Side-chain replacements in a minibinder against a YbaB/EbfC family protein

The target was a YbaB/EbfC DNA-binding family protein from Actinocatenispora rupis: MTDLEDRLRALSPVVRQALEHYRTRATELGGDTVETESADGTVRVTATLHGRIVDVRLVPHSTTRIDRFTLAELVADTCREAQRQARSRYHEELAAILPPEYTEYQRLMESVVRA

The starting design was a 90-residue minibinder: SEEEMKEVKEIMEELMKAMKEGAPPEELKEIGIKLIKAVKKQFAKRGDEEVVELFELMGEILEDEENEIPPEMLPFILMVTIVWAAVLLQ

The site was largely helical. Binder helix 3 lay along target residues R9, R16, L19 and R23, pairing its glutamates with the arginines. The following loop reached target H50 and Y90, and helix 4 covered a hydrophobic surface that included target L8, V15, Y22, L98, Y102, Y105 and M109.

All structures and outcomes here were computed, and none was checked by experiment. Each variant was compared with the parent sequence, meaning the best design up to that point.

1. Carrying M73F, the binder was predicted to be stronger than the starting design. In helix 4, M73 had rested against target Y22, I97 and L98. The phenylalanine kept all three and reached target P99 as well, suggesting that a rigid ring filled this hydrophobic pocket better than a flexible chain. M73F entered the parent sequence.

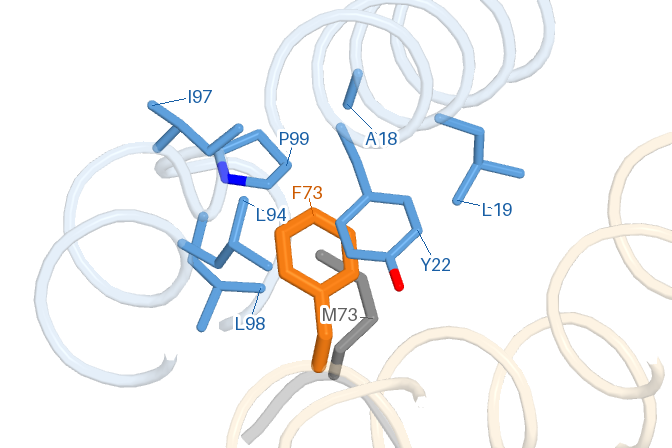
M73F near target Y22, I97, L98 and P99, with the old side chain gray, the new one orange and target residues blue. Throughout, dashed lines are the polar contacts of just the one model drawn; the discussion ignores those that don't recur across predictions.

2. No effect on affinity was expected from L54Q. This helix 3 position exchanged its contact with target R16 for one with V15, while binder F76 lost touch with target L19. Leucine was apparently dispensable here, but the replacement was not kept.

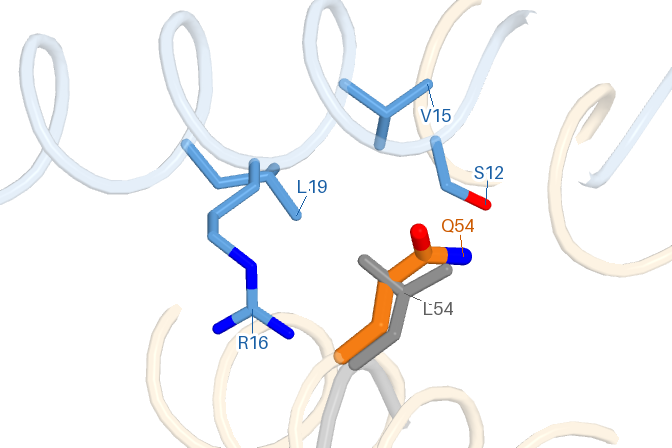
L54Q beside target S12, V15, R16 and L19.

3. For the L54E variant, the predicted strength of binding persisted. The glutamate formed a hydrogen bond to target S12 and touched V15, while the salt bridge from binder E50 to target R9 was among the contacts lost. Gains and losses may have cancelled, and the parent sequence stood.

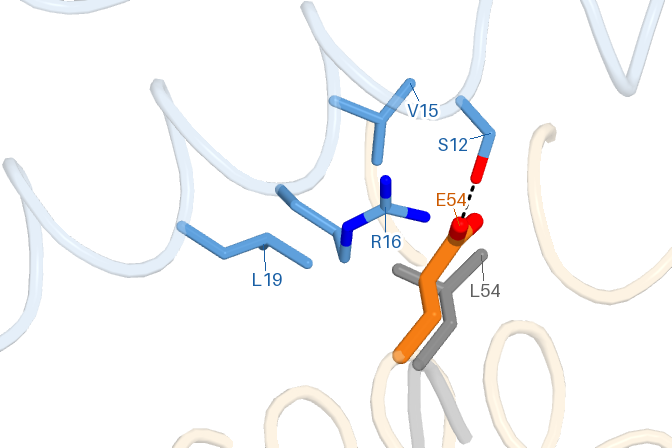
L54E with target S12, V15, R16 and L19.

4. The E50N variant's affinity was estimated to be close to that of the parent sequence. Removing this helix 3 charge broke the salt bridge to target R9 and left only a glancing contact with R16. The bridge seemed to contribute little, as is common for ion pairs that compete with water. E50 was retained.

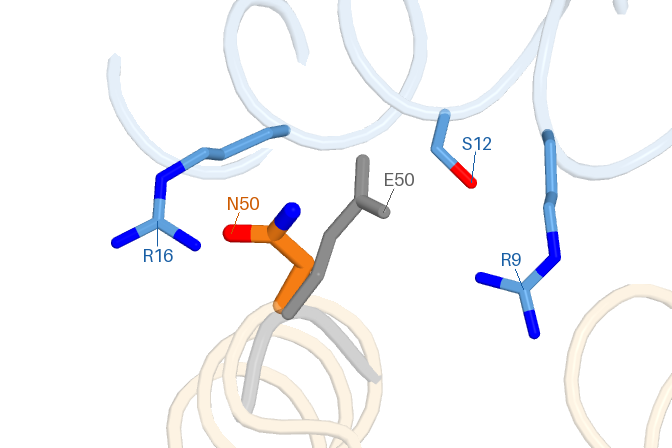
E50N near target R9, S12 and R16.

5. With I61K+F76E in place, predicted binding fell sharply. In helix 3, the lysine kept the isoleucine's contacts with target L19 and Y22 but lost R23. In helix 4, F76 had touched target V15, L19, L98, P99, Y102 and Y105; the glutamate retained only L98 and Y102, hydrogen bonding to the latter. Placing two charges against hydrophobic surface was probably costly, although this variant alone could not divide the blame. Both were discarded.

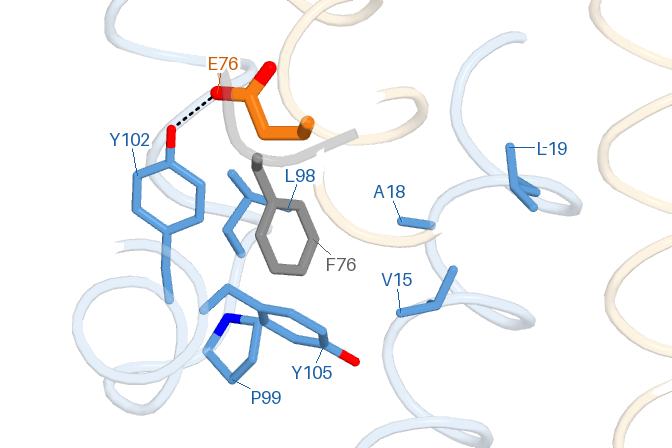
F76E, from I61K+F76E, among target V15, L19, L98, P99, Y102 and Y105.

6. Carrying E50D, the binder was predicted to be no different in strength from the parent sequence. Aspartate preserved the charge, but the shorter side chain lost the bridge to target R9 and merely grazed R16. As with E50N, the ion pair appeared optional. The replacement was not adopted.

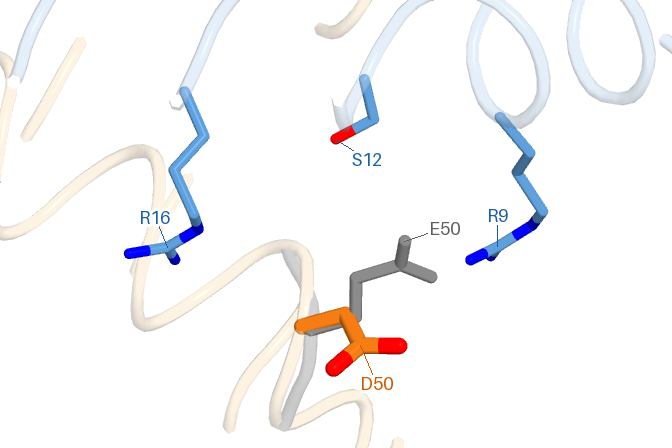
E50D beside target R9, S12 and R16.

7. The computed effect of V80F on affinity was detrimental. The helix 4 valine had sat against target V15 and Y105, whereas the ring touched L8 and V15. Distant contacts also disappeared, including that of binder P71 with target H91, so the extra bulk may have shifted how the helix sat. V80 stayed.

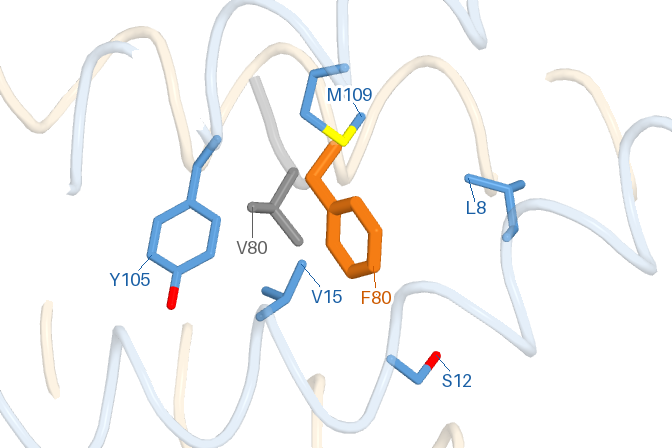
V80F among target L8, S12, V15, Y105 and M109.

8. For the F76E variant, the modelled strength of binding shrank. Glutamate made hydrogen bonds to target Y102 and Q106, but of the ring's hydrophobic partners only Y102 remained. The polar bonds apparently could not repay the lost packing, and the variant was dropped. The decline was smaller than with I61K+F76E, implying that K61 had added a cost in that pair.

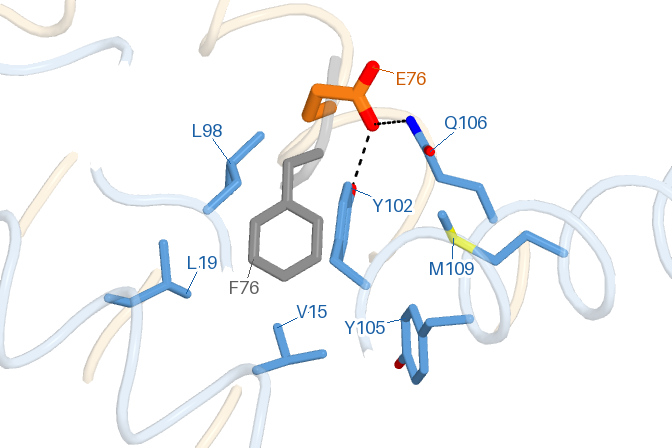
F76E with target V15, L19, L98, Y102, Y105 and Q106.

9. The E68W variant's affinity was estimated to be lower than that of the parent sequence. This loop residue kept its backbone hydrogen bond to target Y90, and the indole added packing against R87 and Y90. However, binder N67, P70 and E72 lost their respective contacts with target A26, H91 and A95. Accommodating the large ring probably disturbed its neighbours, and E68 was retained.

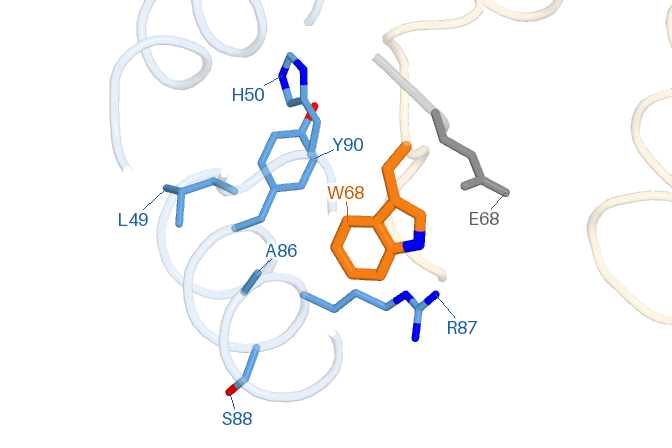
E68W near target H50, R87 and Y90.

10. With E72S in place, predicted binding rose. Near the start of helix 4, both glutamate and serine touched target A95, so the local contact did not explain the gain. Elsewhere, binder N67 gained a hydrogen bond to target T27, and binder V83 took over from binder M16 against target M109. The smaller, neutral residue may have let the adjoining loop settle. E72S joined M73F in the parent sequence.

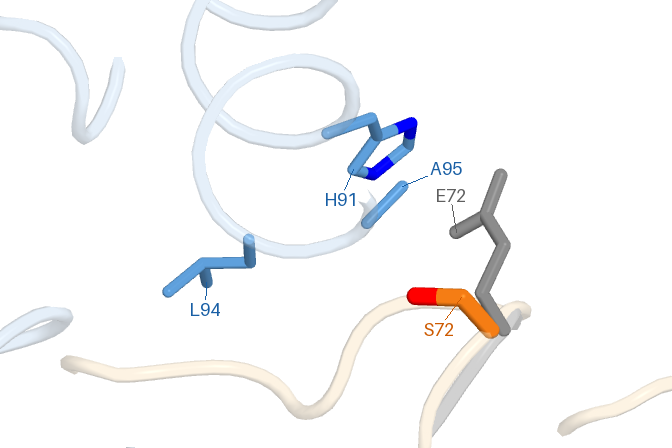
E72S beside target H91, L94 and A95.

11. Carrying P75N+F76L, the binder was predicted to be stronger than the parent sequence. In helix 4, P75 had scarcely reached target Y102, whereas asparagine formed a hydrogen bond to it. Leucine kept the phenylalanine's contacts with target P99, Y102 and Y105 but gave up V15 and L19. Binder S72 also gained contact with target L98. Either the new bond or an easier hydrophobic fit could have been responsible, and both replacements were carried forward.

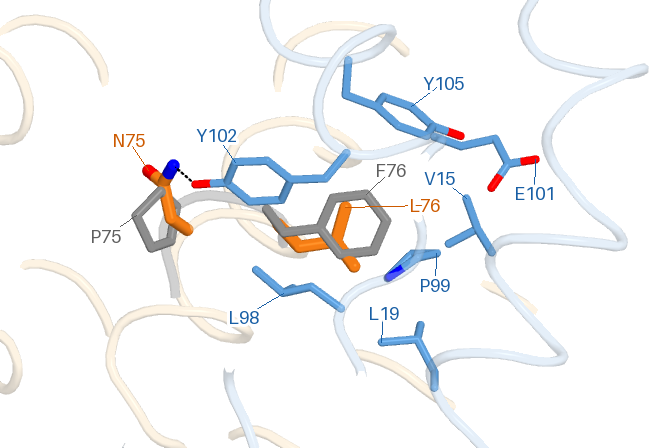
P75N+F76L among target V15, L19, P99, Y102 and Y105.

12. The predicted effect of F73A on affinity was severely detrimental. The ring had by now been lodged among target L19, Y22, I97 and L98, and alanine reached only Y22. Binder P70 and P71 also lost contact with target H91. Cutting the side chain to a methyl group probably left a cavity and loosened the nearby interface. F73 remained.

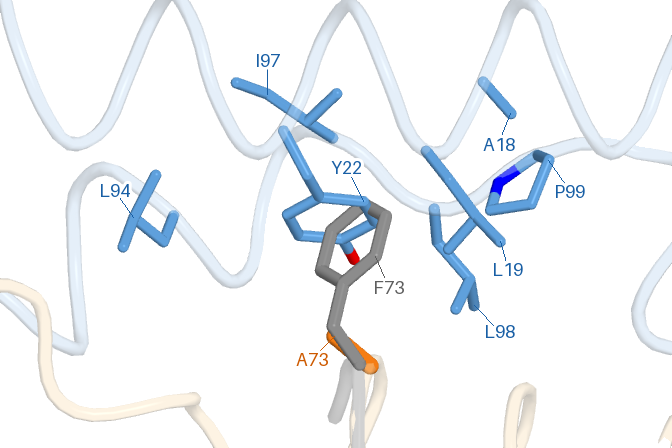
F73A with target L19, Y22, I97 and L98.

13. For the F73M variant, the computed strength of binding shrank. Restoring methionine preserved contact with target Y22 and L98 but lost L19 and I97. The penalty was milder than for alanine, consistent with a pocket that rewarded fuller hydrophobic filling. This agreed with the first variant, and phenylalanine was kept.

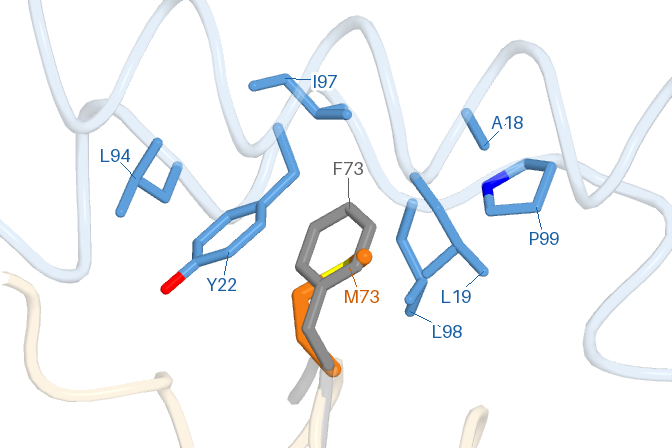
F73M among target L19, Y22, I97 and L98.

14. The M16Y variant's affinity was estimated to be near that of the parent sequence. From helix 1, methionine had only brushed target V112 and V113, while tyrosine lay against M109 and V113. Binder L76 meanwhile lost contact with target Y105, which may have offset the added packing. The parent sequence was unchanged.

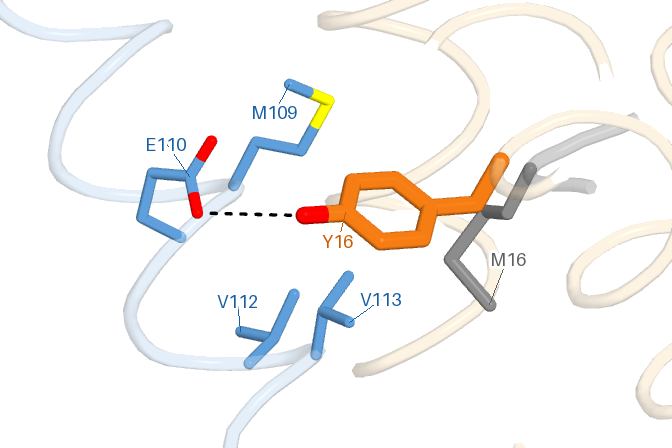
M16Y near target M109, E110, V112 and V113.

15. With N75P in place, predicted binding stayed level. The restored proline rested against target Y102 without the asparagine's hydrogen bond. Because L76 was still present, this reversion separated the two replacements of variant 11 and pointed to F76L as the main source of that gain. N75 stayed in the parent sequence.

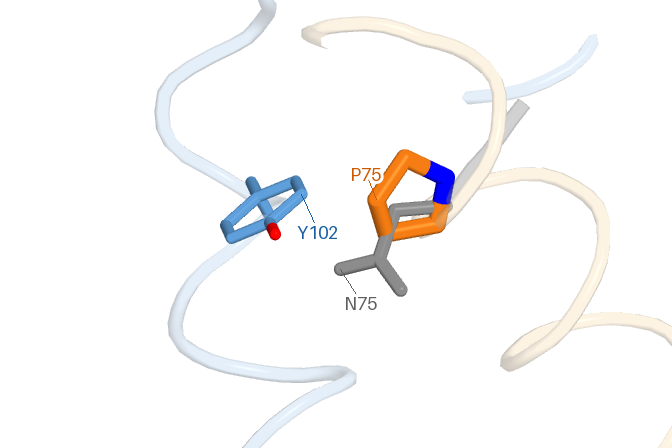
N75P beside target Y102.

16. Carrying E60K, the binder was expected to bind about as well as the parent sequence. Reversing this helix 3 charge removed a salt bridge to target R23, and the lysine found no lasting partner. It could presumably turn toward solvent and avoid repulsion. The replacement was not taken up.

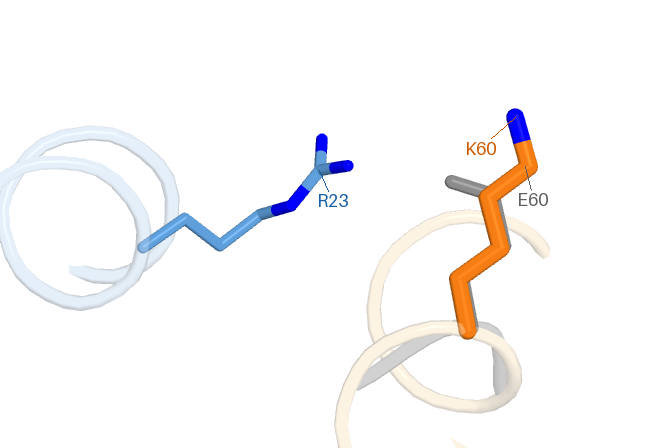
E60K beside target R23.

17. L57M had no expected effect on affinity. In helix 3, methionine kept the leucine's contacts with target L19 and E20 and traded R23 for R16. The two similarly sized hydrophobic side chains seemed interchangeable here, and L57 was retained.

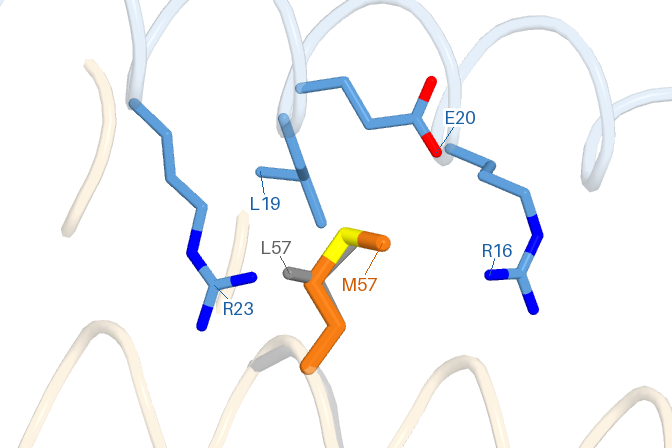
L57M with target R16, L19, E20 and R23.

18. For the I69Y variant, the predicted strength of binding declined. The loop isoleucine had only skimmed target Y22, and tyrosine made fuller contact with it. Binder E68 also gained a salt bridge to target R87, but binder P71 and S72 parted from target H91 and A95, respectively. As with E68W, a bulky ring in the loop may have displaced the start of helix 4. The variant was set aside.

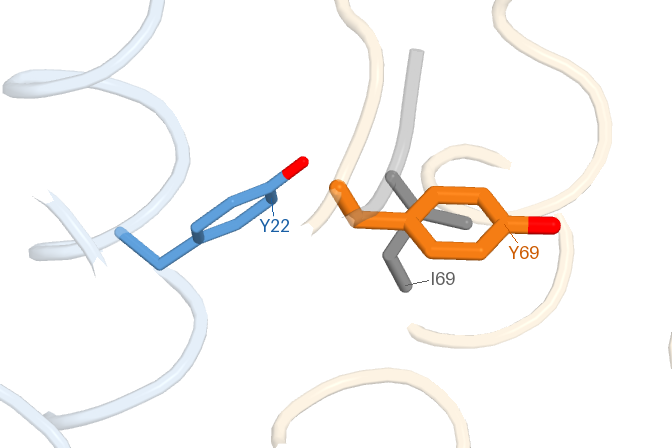
I69Y beside target Y22.

19. The L54I+F73N variant's affinity was estimated to be lower than that of the parent sequence. Isoleucine settled against target S12 and R16, where leucine had made only light contact. Asparagine kept target Y22 and hydrogen bonded to the backbone of L94 and I97, but lost the ring's packing with L19, I97 and L98. Earlier results at both positions made F73N the likelier cause, although it was not tested alone. Neither replacement was kept.

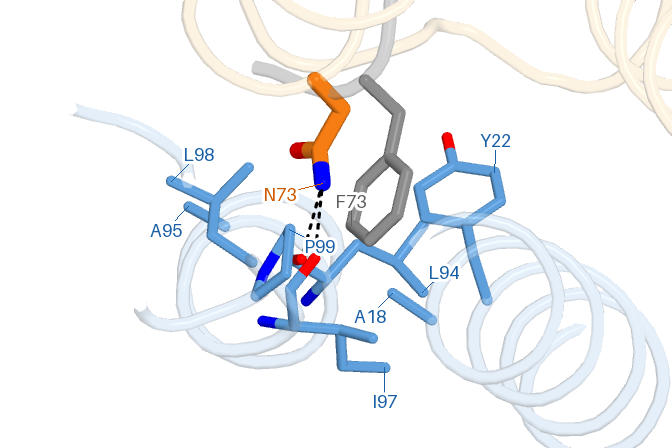
F73N, from L54I+F73N, among target Y22, L94, I97 and L98.

The best design overall was variant 11, which carried E72S+M73F+P75N+F76L and was predicted to bind far better than the starting design, with a confidently modelled interface.

Its sequence was: SEEEMKEVKEIMEELMKAMKEGAPPEELKEIGIKLIKAVKKQFAKRGDEEVVELFELMGEILEDEENEIPPSFLNLILMVTIVWAAVLLQ

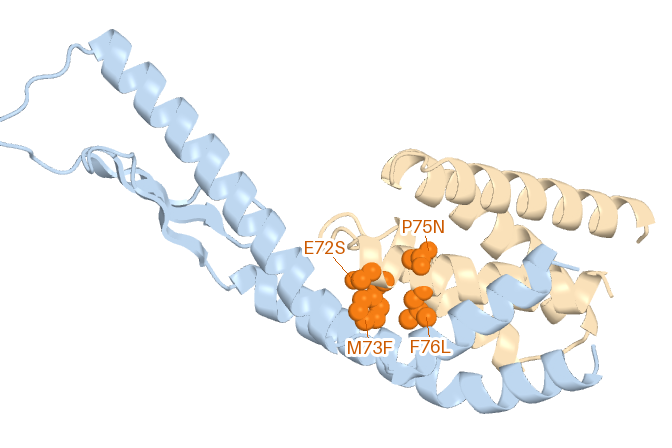
The final complex, with the target pale blue, the binder pale orange and the side chains of E72S+M73F+P75N+F76L as orange spheres.

Taken together, the predictions favored well-fitted hydrophobic side chains along binder helix 4. Position 73 did best with phenylalanine in the pocket formed by target L19, Y22, I97 and L98. Position 76 called for a nonpolar residue against target P99, Y102 and Y105, with leucine apparently better than phenylalanine. Serine was preferred to glutamate at 72, and valine to phenylalanine at 80. Binder M79, V83, W84 and V87 extended this face, but were never varied.

On helix 3, the predictions appeared to favor keeping I61 hydrophobic against target L19 and Y22. Binder positions 16, 50, 54, 57, 60 and 75 tolerated the single replacements tried, even when a salt bridge or hydrogen bond was lost. The changes to avoid were a smaller side chain at 73, a charge like that of glutamate at 76 or probably lysine at 61, and large aromatic rings at 68, 69 or 80, where new contacts came with the loss of existing ones.